Design review: a minibinder against a Ktedonobacterales response regulator

The site on this Ktedonobacterales response regulator posed a mixed chemical problem. Aromatic and aliphatic side chains lay among aspartates, arginines and exposed loop backbone, so a binder had to cover greasy surface without stranding the polar groups beside it. All structures and binding effects here were predicted by computation, and none was measured in a laboratory.

Target sequence: MIQQETCSPAQTTSPAFKLIIVVEDDADFGACLIQMIREETPYRAIHAHDAFEALRMTGHFKFDLFLLDYQLPGIDGLDLYDLLRSTEGHENVPALFITASSRLPQKELEKRKLHSLYKPFELDELTRTLRELLEPQEA

Starting binder, 78 residues: GMTFEEVKERYEGLSDKEKLPLLAEGLEYFVENKDREGYRKLQILFLRNRRDMSEEEIEEKADERVDALWEYIERQRQ

Each mutant carried one or two swaps in the binder and was compared with the incumbent, the best design up to that point.

Mutant 1. Lysine in place of Phe46 was predicted to reduce binding sharply. The ring, on helix 3, had rested against target Asp79 and Leu83, and the mutant found no reliable docked position. Nonpolar cover probably mattered more here than a charge near the aspartate.

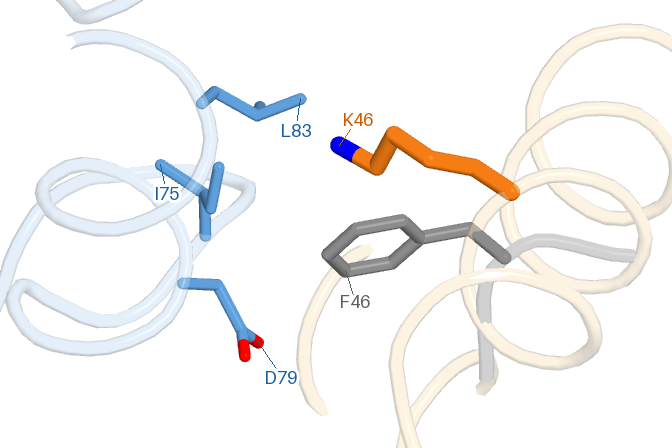
Lysine in place of Phe46 near target Ile75, Asp79 and Leu83, with the old side chain gray, the new one orange and target residues blue. Dashes in these pictures mark polar contacts in a single prediction; some don't hold up in repeat predictions, and the text doesn't count them.

Mutant 2. With tyrosine in place of Arg65 and lysine in place of Leu69, predicted binding went steeply downward. On helix 4, the arginine had touched target Gly74 and Ile75 and formed salt bridges with Asp76 and Asp79, while the leucine had lain against target Phe52 and Pro73. No credible complex emerged, and the pair could not show which swap was responsible.

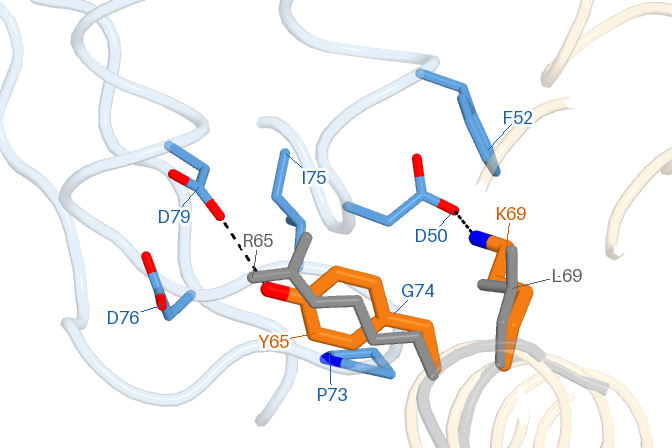
Tyrosine in place of Arg65 and lysine in place of Leu69, near target Phe52, Pro73, Asp76 and Asp79.

Mutant 3. There was reason to expect that tyrosine in place of Arg65, alone, made binding much weaker. Docking was again uncertain, so this swap sufficed without Lys69. A rigid, neutral ring may have fitted poorly where a flexible cation had reached two aspartates.

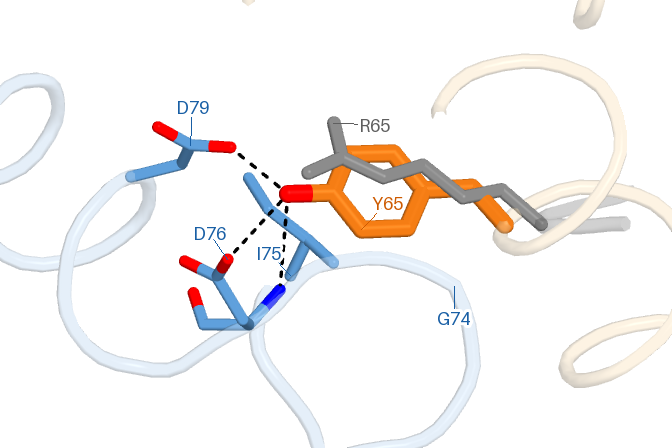
Tyrosine in place of Arg65, near target Gly74, Ile75, Asp76 and Asp79.

Mutant 4. For glutamine in place of Pro21, modelled binding improved. This helix 2 position kept its contact with target Ser86 and added a hydrogen bond to that residue's backbone, which proline could not donate. Binder Lys17 also gained a salt bridge with target Glu91, and binder Tyr72 a hydrogen bond to target Asp50. The mutant became the incumbent.

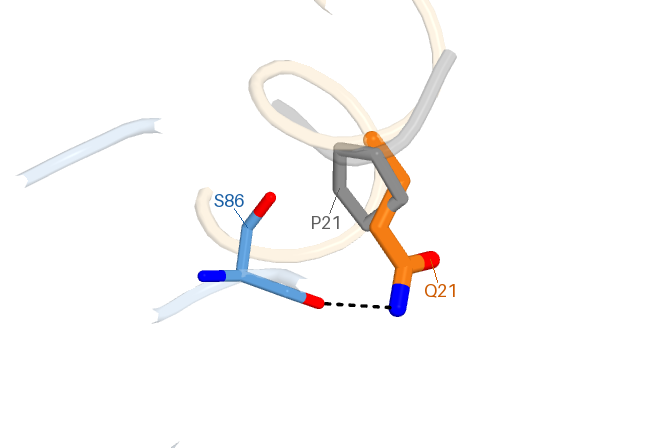
Glutamine in place of Pro21, beside target Ser86.

Mutant 5. Arginine in place of Phe46, with valine in place of Leu69, drew a prediction of greatly reduced binding. The old residues had covered target Asp79 and Leu83, and target Phe52, Pro73 and Gly74, respectively. The mutant could not be placed with confidence. This echoed the lysine at 46, although the shorter valine may have contributed.

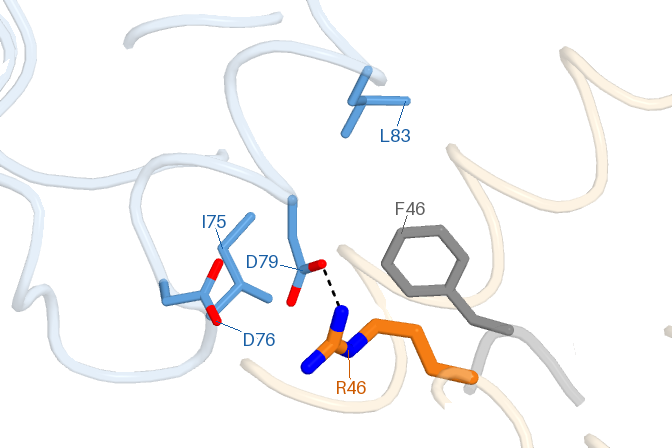
Arginine in place of Phe46, near target Ile75, Asp76, Asp79 and Leu83.

Mutant 6. With phenylalanine in place of Tyr39 and glutamine in place of Arg65, predicted binding moved in neither direction. Phe39, on helix 3, still met target Phe52 but lost the hydrogen bond to target Gly74. Gln65 gave up both salt bridges and made a backbone-to-backbone hydrogen bond with that glycine. The bridges thus looked dispensable in this pairing, suggesting that tyrosine's trouble at 65 had involved shape. The incumbent stayed.

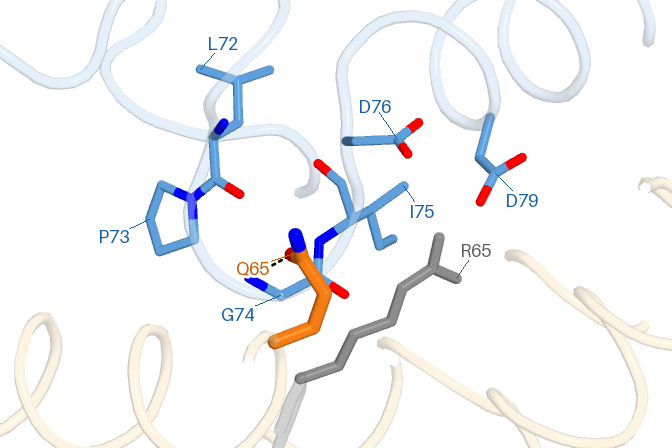
Glutamine in place of Arg65, near target Gly74, Ile75, Asp76 and Asp79.

Mutant 7. Lysine in place of Glu28, with aspartate in place of Lys34, was expected to make binding stronger. Position 28, on helix 2, shifted from target Arg56 to Phe52 and Leu55, plausibly using lysine's long hydrocarbon stem. Loop position 34 had no lasting target contact either way, but its share was not isolated. Both swaps were carried forward.

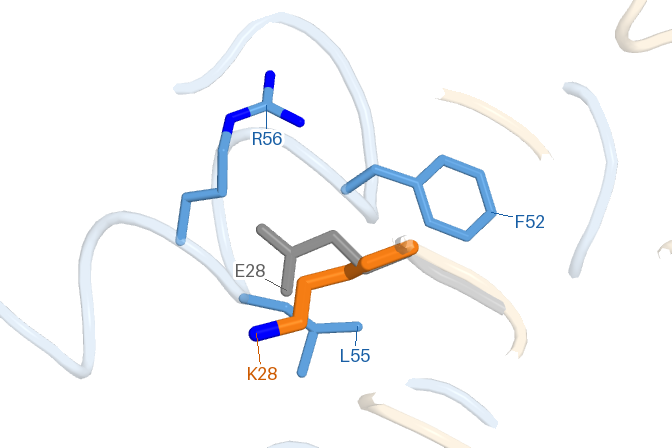
Lysine in place of Glu28, near target Phe52, Leu55 and Arg56.

Mutant 8. For tryptophan in place of Ala24, binding probably deteriorated. Alanine, on helix 2, had touched target Leu55 and Leu83, and the indole also reached Ala51, Phe52 and Ile75. However, binder Lys17, Gln21 and Lys28 each lost a packing contact, as though the bulk had propped the helix away.

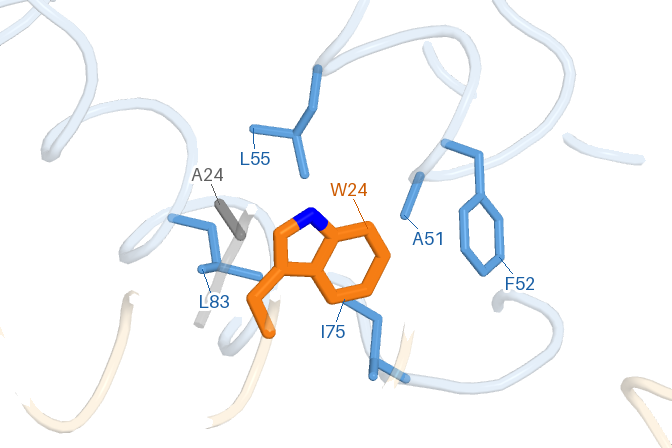
Tryptophan in place of Ala24, among target Ala51, Phe52, Leu55, Ile75 and Leu83.

Mutant 9. Tyrosine in place of Leu69 was computed to reduce binding heavily. It retained leucine's contacts with target Phe52, Pro73 and Gly74 and added a hydrogen bond to Asp50. Despite other gains, binder Lys17, Ala24 and Lys28 lost packing, hinting that the larger ring had shifted the binder.

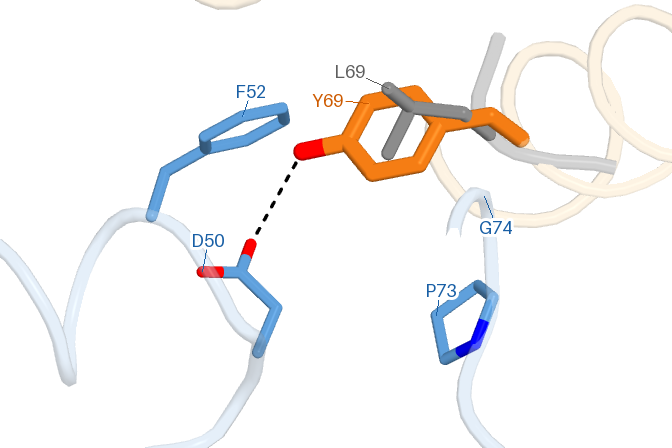
Tyrosine in place of Leu69, near target Asp50, Phe52, Pro73 and Gly74.

Mutant 10. Phenylalanine in place of Tyr72 left predicted binding about level. This helix 4 ring lost its hydrogen bond to the backbone of target His49, but stayed against Asp50 and Pro73 and reached Asp25. The hydroxyl appeared optional, though the incumbent kept it.

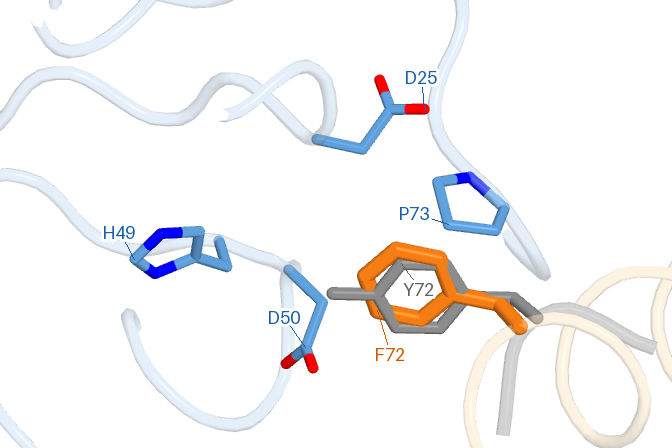
Phenylalanine in place of Tyr72, near target Asp25, His49, Asp50 and Pro73.

Mutant 11. There was reason to expect much weaker binding from tryptophan in place of Lys28 with glutamate in place of Leu69. Trp28 held target Phe52 but lost Leu55, while Glu69 lost target Phe52 and Pro73, keeping only Gly74. Either bulk at 28 or an acid on nonpolar surface could have been responsible.

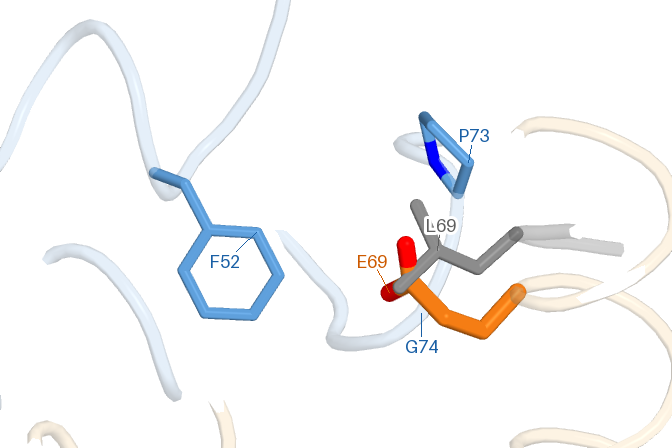
Glutamate in place of Leu69, near target Phe52, Pro73 and Gly74.

Mutant 12. For arginine in place of Tyr72, modelled binding deteriorated badly. Arginine formed a salt bridge with target Asp25 and still touched Pro73, but lost His49 and Asp50, while binder Lys28 left target Phe52. Since phenylalanine had been tolerated, the aromatic ring seemed to be what this position needed.

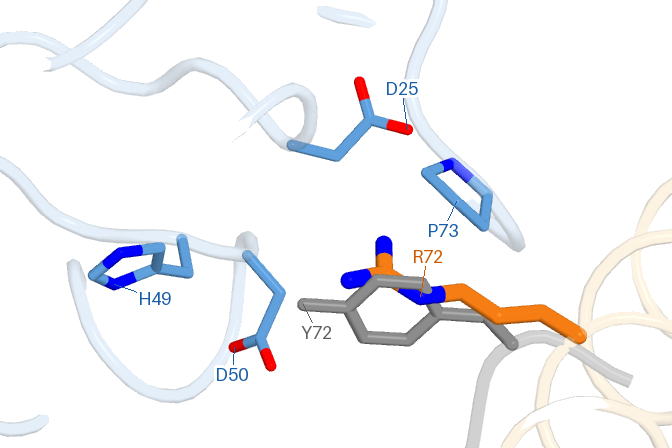
Arginine in place of Tyr72, near target Asp25, His49, Asp50 and Pro73.

Mutant 13. Methionine in place of Lys28, with serine in place of Ala68, was predicted to enhance binding. Methionine covered target Phe52 and Leu55 as lysine had, without the charge. On helix 4, alanine had only grazed target Pro73 and Gly74, whereas serine hydrogen-bonded to the glycine's backbone. Binder Arg50 also gained a salt bridge with target Asp79. Neither swap was tested alone, and both joined the incumbent.

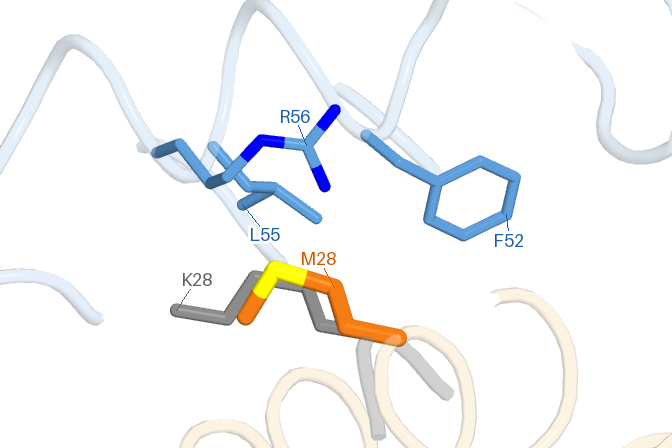
Methionine in place of Lys28, near target Phe52, Leu55 and Arg56.

Mutant 14. With glutamate in place of Gln21 and leucine in place of Arg51, predicted binding showed no clear shift. Glu21 still touched target Ser86 but lost the backbone hydrogen bond, and binder Lys17 picked one up, perhaps compensating. Loop position 51 lost its salt bridges with target Asp76 and Asp79, at a small apparent cost that the contacts did not explain. Neither swap was kept.

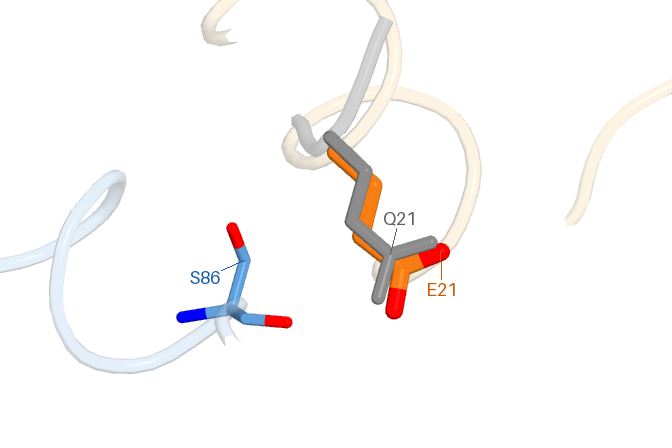
Glutamate in place of Gln21, beside target Ser86.

Mutant 15. Alanine in place of both Leu20 and Val31 was expected to make binding neither stronger nor weaker. On helix 2, Ala20 only brushed target Asp82, Leu83 and Ser86, where leucine had packed. Ala31 still reached target Phe52, and binder Leu27 joined it, possibly offsetting the trimming. The incumbent stood.

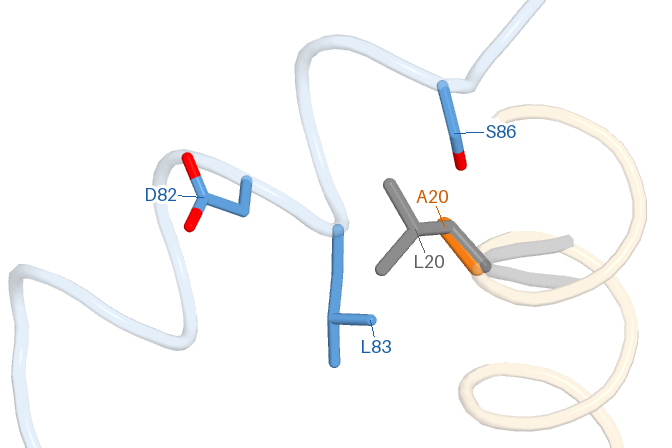
Alanine in place of Leu20, near target Asp82, Leu83 and Ser86.

Mutant 16. For asparagine in place of Gln21 with proline in place of Glu32, binding probably deteriorated severely. Asn21 still touched and hydrogen-bonded to target Ser86, though no longer through the serine's backbone. Pro32 lost the salt bridge with target Arg56 and may have distorted helix 2, making it the likelier cause, though an unproven one.

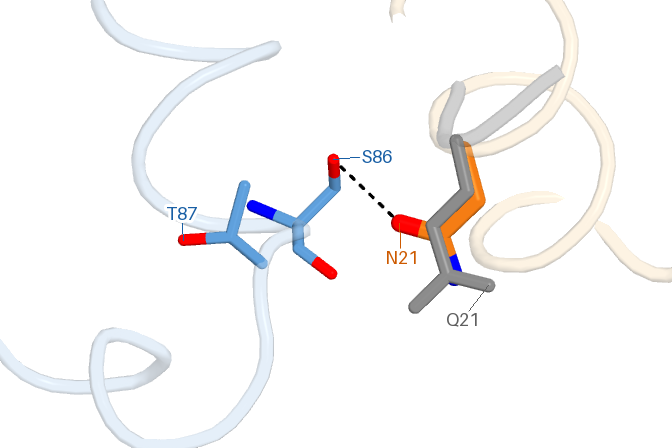
Asparagine in place of Gln21, near target Ser86 and Thr87.

The best design was mutant 13, carrying Gln21, Met28, Asp34 and Ser68. Its interface was confidently modelled, and it was predicted to bind far better than the starting binder.

Final sequence: GMTFEEVKERYEGLSDKEKLQLLAEGLMYFVENDDREGYRKLQILFLRNRRDMSEEEIEEKADERVDSLWEYIERQRQ

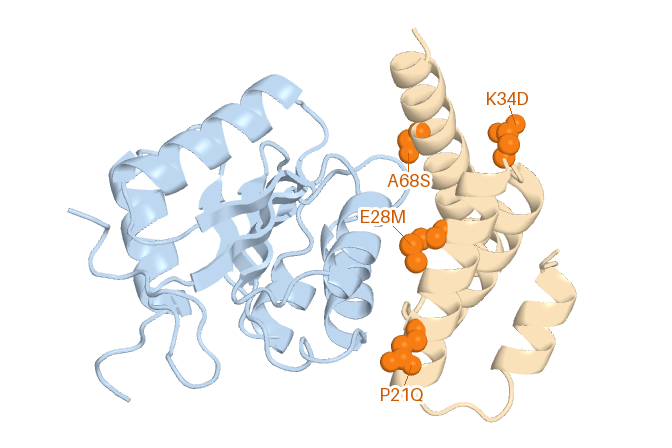
The whole final complex, with the target pale blue, the binder pale orange and side chains that differ from the start as orange spheres.

The predictions favored well-fitted nonpolar cover over target Phe52, Leu55, Pro73 and Leu83: binder phenylalanine at 46, leucine at 69, an aromatic ring at 72, a small residue at 24 and a long, flexible one at 28. Around that core they favored hydrogen-bond donors, with binder Gln21 facing the backbone of target Ser86 and Ser68 facing that of Gly74. Binder Arg50, Arg51 and Arg65 paired with the target's aspartates, although the last two each proved replaceable within a double swap. The predictions disfavored large rings at binder positions 24, 65 and 69, positive charge at 46 or 72 and, less certainly, charge at 69 or proline at 32.